# Mutating a nanobody against a lipocalin-like protein

The target was a lipocalin-like domain-containing protein from Cytophagales.

Target sequence, possibly a single domain of the protein: MILGLIATGCKDKVKPVSERIAKAWTAESVKHGATVVYTRGGSGNIEAAYSGFRLTLTNSNGTKTATLVDVDGKTFTGNWDLEGDTKLVLSNLTPPPTGSGGKIEFTISGLEDAKVVLTRITASPKTGGTINEYTLTNP

Starting nanobody, numbered sequentially along the chain: QLQLVESGGGLVQAGGSLRLSCTASGSIDVMGWFRQGPGKEREFVASIRISGGRTYYVDSVKGRFTISRDNAKNTLYLQMNSLKSEDTAVYYCAAVESYEKGQFDHWGKGTRVTVSS

The two are predicted to dock like this:
């Protein structure tokens, strides 16, 4: 049992992952496979367009919506959910990202108040079939 | 040694067009254009992965600029349409021989683009 809420009087519960991850995320660094292709503030990043990467996850009264602006500047909207506390699933993405069927899955690691690491579970056709790792921050 | 030679810069009125060229000597995996405006840091404009021809653009030029490449001539182009005063900069061609480096490591000397209103 996770306890850690501080309320007026008595909050000692840790917030669920679904609340903690529900933020607007931008890229601090991105790997395509083993190659670091983008680091925020870098002047010669091979994939410099990640400066426009956005993943916005909202949770409004249980309605979980996702907006993804990917490295190519294309915007996808849909829903998100978790499988356990370790997998993030984007679904019903419209328009569907190439080769995805409207679905992208990540493992979640390193979740903090302002940072998360998301690693694609499947290869990304958009990036030449790499398994991508996104180190993201809020703001 | 890999060398990059840019051309096509000049003075143009707002709303006008220019086409920049960059010829490379040698094997290239990724090429791109960066620019540095007055008092600003160098910023990414567009890139193309030679294998597969994938292109990326910074948002401020999307729909106005087109990056392309003639693989037979080893030449990179940037077609710049609907130019704005904010596009005034020195434009640098950049390249890397191997994508795995993760960083552009060869740079041209730059070509100046001035957009007057």
């Amino acid at each position: 049992m996770i306890l850690g809420l501080i309320a007026t009087g008595c909050k000692d519960k840790v917030k669920p992952v679904s609340e903690r991850i529900a933020k607007a995320w931008t890229a601090e660094s991105v790997k395509h496979g083993a190659t670091v292709v983008y680091t925020r503030g870098g002047s010669g990043n091979i994939e410099a367009a990640y400066s426009g990467f956005r993943l916005t996850l909202t949770n409004s009264n249980g309605t979980k919506t996702a907006t993804l602006v990917d490295v190519d500047g294309k915007t996808f909207t849909g829903n998100w959910d978790l499988e356990g506390d370790t997998k993030l699933v984007l679904s019903n993405l419209t328009p569907p990202p190439t080769g995805s069927g409207g679905k992208i899955e990540f493992t979640i690691s390193g979740l903090e108040d302002a940072k998360v690491v998301l690693t694609r579970i499947t290869a990304s056709p958009k990036t030449g079939g790499t398994i991508n790792e996104y180190t993201l921050t809020n703001p | 040694q890999l060398q990059l030679v840019e051309s096509g810069g000049g003075l143009v009125q707002a709303g006008g067009s220019l086409r920049l060229s960059c010829t490379a000597s040698g094997s290239i995996d990724v090429m791109g254009w960066f620019r540095q405006g007055p008092g600003k840091e160098r910023e990414f404009v567009a890139s193309i992965r030679i294998s597969g021809g994938r292109t990326y653009y910074v948002d401020s030029v999307k729909g106005r600029f087109t990056i392309s490449r003639d693989n037979a001539k080893n030449t990179l182009y940037l077609q710049m349409n609907s130019l704005k005063s904010e596009d005034t900069a020195v434009y640098y061609c950049a390249a890397v021989e191997s994508y795995e480096k993760g960083q552009f490591d060869h740079w041209g000397k730059g070509t100046r683009v001035t957009v007057s209103s």

All structures and effects on binding described here were predicted by computation, and none was measured.

## 1. G102Y/Q103L

G102Y/Q103L made the modelled interaction far weaker than that of the starting design. Binder G102 had formed a backbone-to-backbone hydrogen bond with target I46, and binder Q103 had hydrogen-bonded to N45 in the same target loop. The variant had no reliable pose. Disturbed pairing with that loop was a plausible cause, but neither mutation could be singled out.

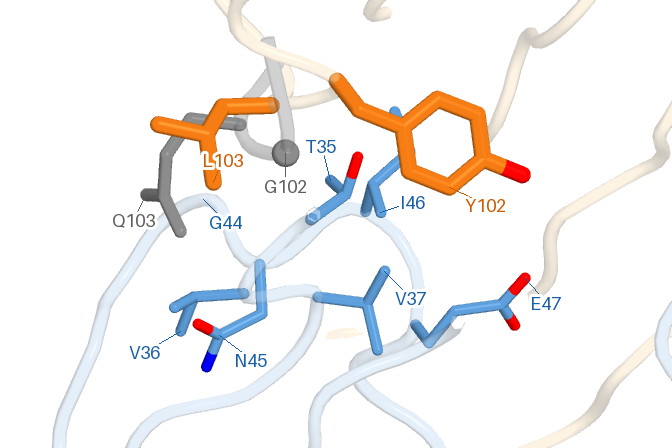
G102Y/Q103L laid onto the earlier pose, with old side chains gray, new ones orange, and target T35–V37 and G44–E47 blue. Only one of the repeated predictions is pictured each time, with dashes for its possible hydrogen bonds; the text counts only contacts that most of the models share.

## 2. S47M/G102Y

With S47M/G102Y, predicted binding again fell sharply. Binder S47 had only grazed target I46, the backbone partner of binder G102, and the variant could not be placed with confidence. Suspicion fell on the tyrosine shared with step 1, although it was not tested alone.

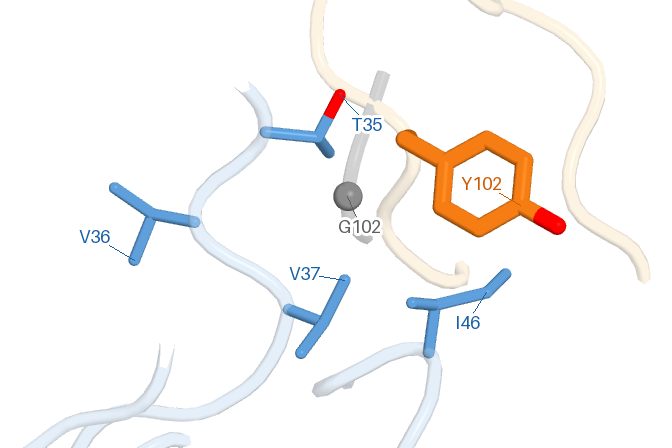
G102Y laid onto the earlier pose, beside target T35–V37 and I46.

## 3. F104R

F104R greatly weakened the modelled interaction. Binder F104 had lain against target G44, N45 and I46 while bonding backbone to backbone with G44. Arginine gave no dependable pose, probably because a flexible, charged side chain is a poor substitute for a flat, nonpolar ring resting on a loop.

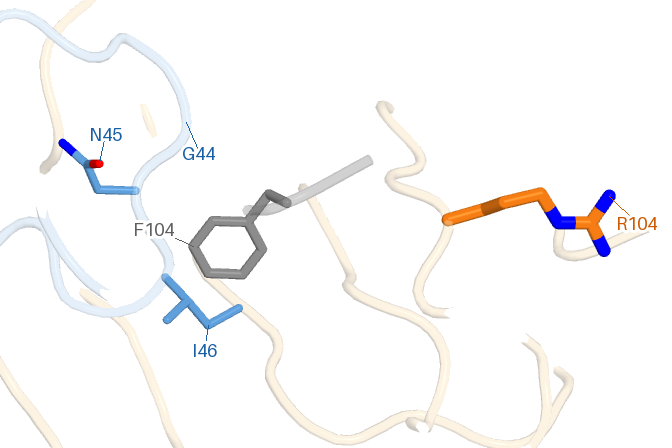
F104R laid onto the earlier pose, beside target G44, N45 and I46.

## 4. G102E

The modelled interaction got weaker with G102E. The nanobody adopted a different pose, in which its E102 packed against target V14 and made a backbone hydrogen bond there instead of with target I46. That one mutation could relocate the binder suggested that the original pairing was easily upset.

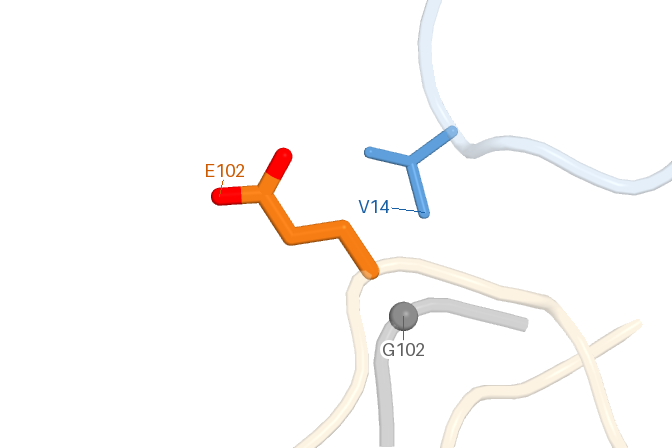
G102E beside target V14, with the old binder laid onto the new pose.

## 5. Y56H/G102N

Y56H/G102N brought a large drop in predicted binding. Binder Y56 had rested against target A49, V71 and D72, so this step altered that patch along with the residue paired to target I46. No trustworthy pose emerged to show which mutation mattered, and the starting design remained the best so far.

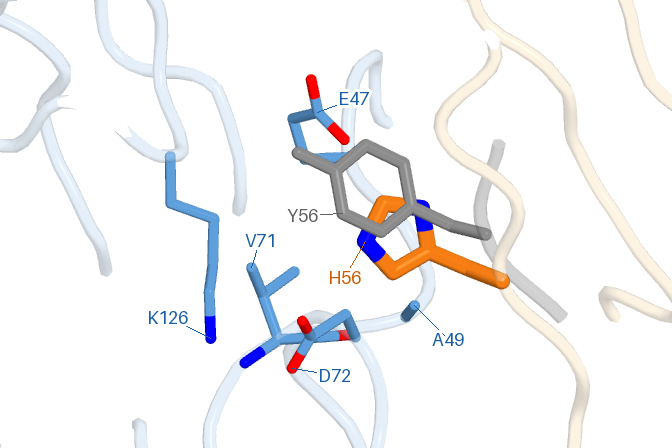
Y56H with target E47, A49, V71, D72 and K126.

## 6. Y56N

Y56N strengthened the modelled interaction and was carried forward. The binder gave up the tyrosine's packing against target A49, V71 and D72, and the asparagine hydrogen-bonded to target E47. A small amide able to donate to a carboxylate appeared to suit this partly acidic patch better than a bulky ring.

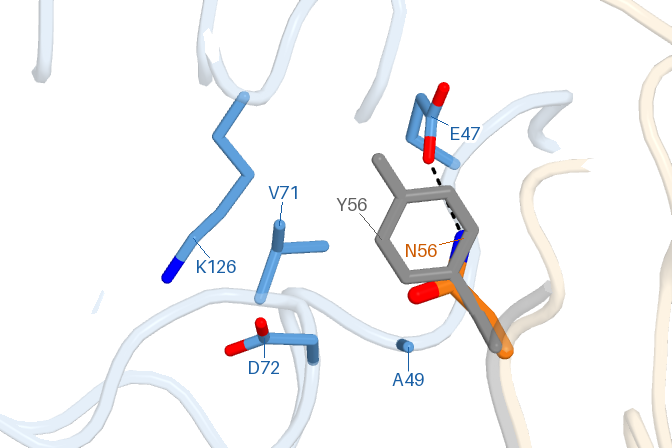
Y56N with target E47, A49, V71, D72 and K126.

## 7. G102L

Added to the Y56N design, G102L left the modelled interaction much weaker. Without a credible pose, the fate of the backbone bond to target I46 was unknown. Glycine allows backbone angles that are costly for other residues, so leucine may have strained the binder loop in this sequence context.

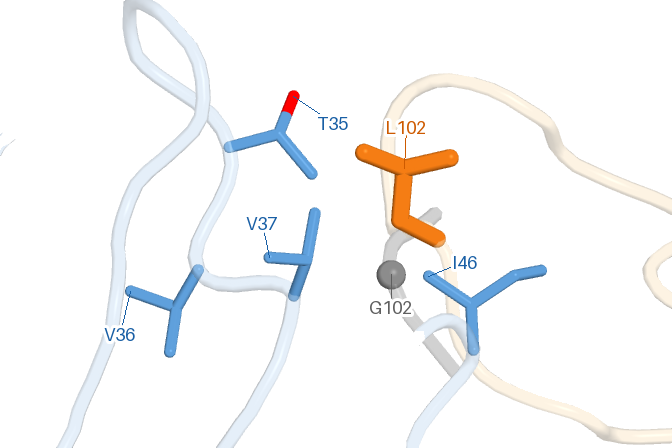
G102L laid onto the earlier pose, near target T35–V37 and I46.

## 8. E100Q/Q103M

Predicted binding was essentially unchanged by E100Q/Q103M, and neither mutation was kept. Binder position 100 only brushed target T35, whether as acid or amide. Methionine at binder position 103 lost the hydrogen bond to target N45 and lightly touched target G44–I46, suggesting that this bond contributed little.

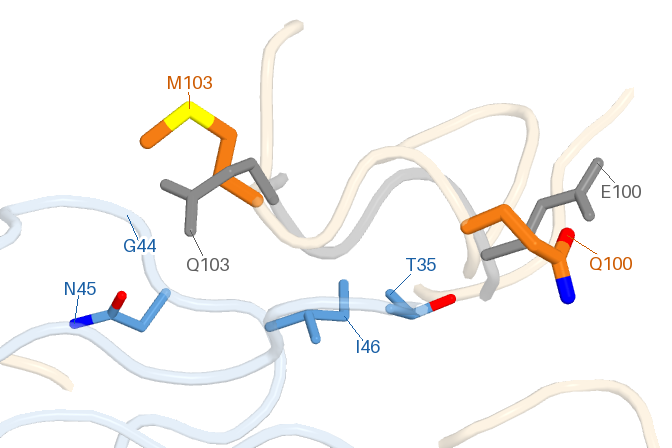
E100Q/Q103M with target T35, G44, N45 and I46.

## 9. Y99H

Y99H made the modelled interaction far weaker. Binder Y99 had hydrogen-bonded to target H32 and E47 and packed against target V37, I46 and E47. The histidine variant had no reliable pose. Its smaller ring presumably could not match the packing surface of tyrosine or the reach of its hydroxyl.

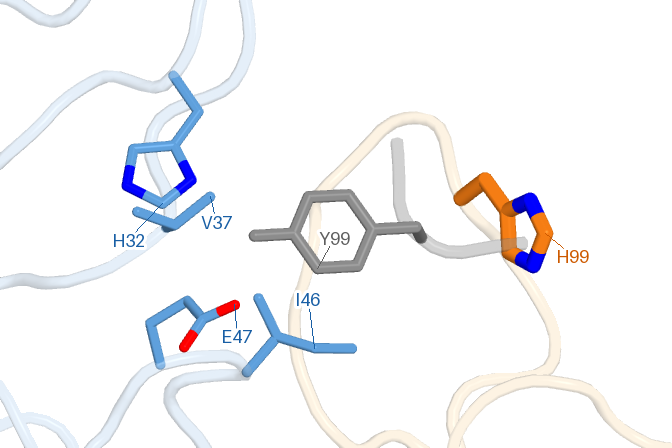
Y99H laid onto the earlier pose, near target H32, V37, I46 and E47.

## 10. V96T

The modelled interaction grew stronger with V96T, making Y56N/V96T the best design so far. Binder V96 had packed against target I46, whereas threonine made only glancing contact. Threonine keeps the branched shape of valine while exchanging a methyl for a hydroxyl, but the contacts did not explain the gain.

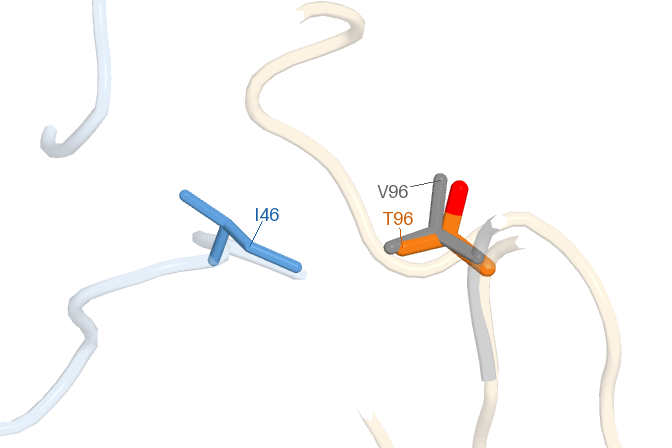
V96T beside target I46.

## 11. E100H

E100H left predicted binding about level and was not adopted. The histidine turned a marginal contact with target T35 into a hydrogen bond. Elsewhere, binder F34 lost its packing against target G44, as did binder N56 against target A49, so gains and losses may have cancelled.

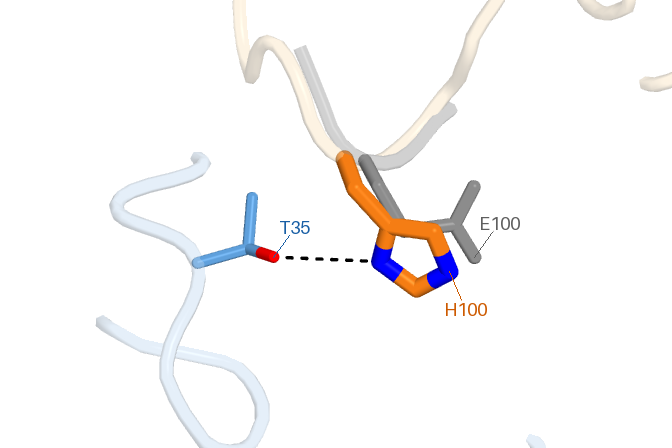
E100H beside target T35.

## 12. G102L

G102L, now on the Y56N/V96T design, again weakened the modelled interaction severely. The glycine had still been paired with the backbone of target I46, and the leucine variant could not be placed reliably. V96T had evidently not made the binder tolerant of this mutation.

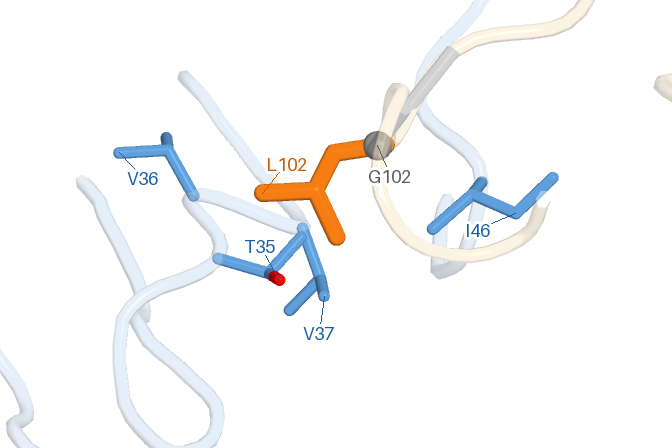
G102L laid onto the Y56N/V96T pose, near target T35–V37 and I46.

## 13. N56R/Q103D

N56R/Q103D produced a far weaker modelled interaction. Binder N56 had hydrogen-bonded to target E47 and packed against target A49, while binder Q103 by now only skimmed target G44–I46. No convincing pose remained. Arginine may have been too long despite the acidic neighbours, or the aspartate's charge unwelcome, but the two effects could not be separated.

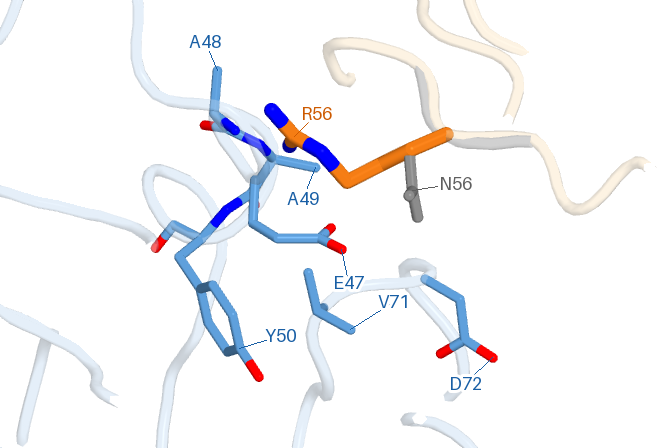
N56R laid onto the earlier pose, near target E47–Y50, V71 and D72.

## 14. T55I/G102L

T55I/G102L made the modelled interaction stronger, and both mutations joined the best design so far. Binder L102 kept the backbone bond to target I46 and added packing against target T35 and I46. Binder I55 just reached target D72, where threonine had made no steady contact.

The surrounding interface shifted too. Binder F34 moved from target G44 to A48, binder N56 traded its bond to target E47 for packing against V71 and D72, and binder Y99 lost its bond to target H32.

Only T55I distinguished this variant from that of step 12, so it apparently allowed the leucine to be accommodated. Its faint target contact did not explain how, though an effect on the binder's own conformation was possible. T55I was not tested alone, leaving the leucine's share of the gain unknown.

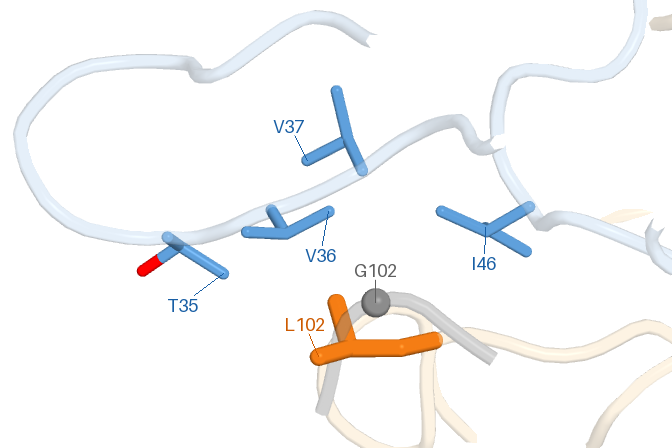
G102L with target T35–V37 and I46.

## 15. R54Y/Y99H

Predicted binding dropped steeply with R54Y/Y99H. Binder R54 had formed a salt bridge with target E47, while binder Y99 had hydrogen-bonded to the same glutamate and packed against it and target I46. Replacing both partners left no dependable pose. Given step 9, Y99H alone might have accounted for this.

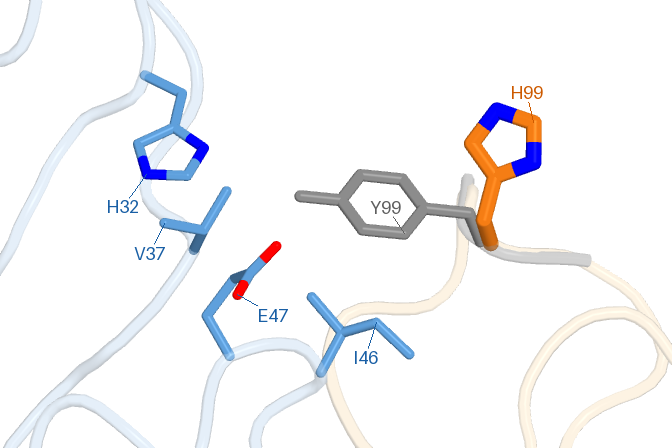
Y99H laid onto the earlier pose, beside target H32, V37, I46 and E47.

## 16. Y99H/Q103Y

With Y99H/Q103Y, the modelled interaction became much weaker. Binder Y99 had engaged target I46 and E47, binder Q103 had rested on target G44, and the variant could not be confidently positioned. Every variant carrying Y99H had behaved this way, so little could be inferred about Q103Y.

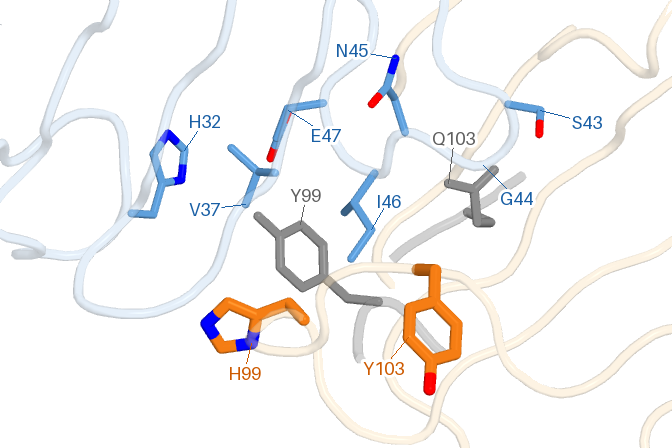
Y99H/Q103Y with target H32, V37 and S43–E47.

## 17. R54Y/L102H

R54Y/L102H weakened the modelled interaction by a wide margin. The salt bridge from binder R54 to target E47 gave way to faint tyrosine contacts with target E47, V71 and K126. Binder H102 kept its contact with target T35 and the backbone bond to target I46, but no longer packed against I46.

Binder N56 also lost its packing against target V71, and binder Y57 its backbone bonds to target D72 and G73. Losing the charge pair and the nonpolar packing could each have contributed, but neither mutation was isolated.

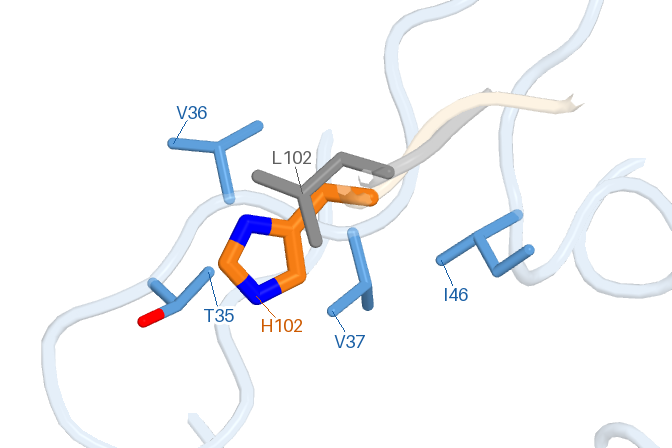
L102H with target T35–V37 and I46.

## The resulting design and what the target wants

The best design overall came from step 14 and carried T55I/Y56N/V96T/G102L. Its interface was predicted with confidence, and its modelled interaction was far stronger than that of the starting nanobody.

Final sequence: QLQLVESGGGLVQAGGSLRLSCTASGSIDVMGWFRQGPGKEREFVASIRISGGRINYVDSVKGRFTISRDNAKNTLYLQMNSLKSEDTAVYYCAATESYEKLQFDHWGKGTRVTVSS

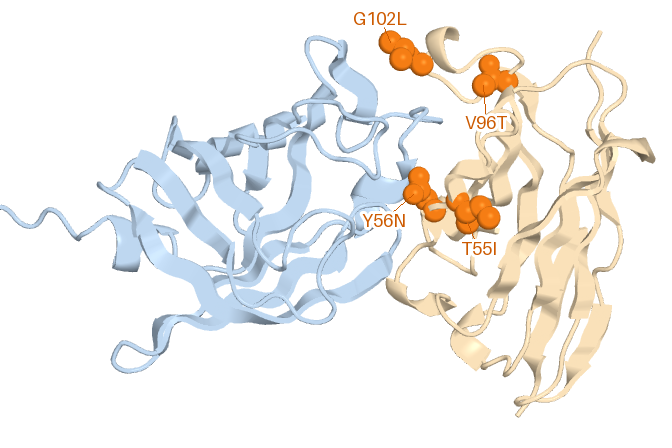
The whole final complex, with the target pale blue, the binder pale orange and the side chains that differ from the start as orange spheres.

The predictions favored a binder that gripped the target's G44–E47 loop. Binder positions 102 and 104 paired with its backbone, while binder V30, Y99, L102 and F104 surrounded target I46 with nonpolar surface. Phenylalanine was preferred to arginine at 104, and tyrosine to histidine at 99. Target E47 appeared best served by a hydrogen bond from that tyrosine and a positive charge at binder position 54.

At a second patch, around target A49 and V71–G73, the predictions favored a compact asparagine at binder position 56, next to the backbone bonds made by binder Y57. They also preferred threonine to valine at binder position 96, and accepted leucine at 102 only alongside isoleucine at 55. Binder position 100 tolerated glutamine or histidine, and 103 tolerated methionine.

The modelled results argued against F104R, Y99H and replacing binder G102 on its own. Less certainly, because these changes came paired with others, they also argued against removing the charge at binder position 54 or placing arginine or histidine at 56.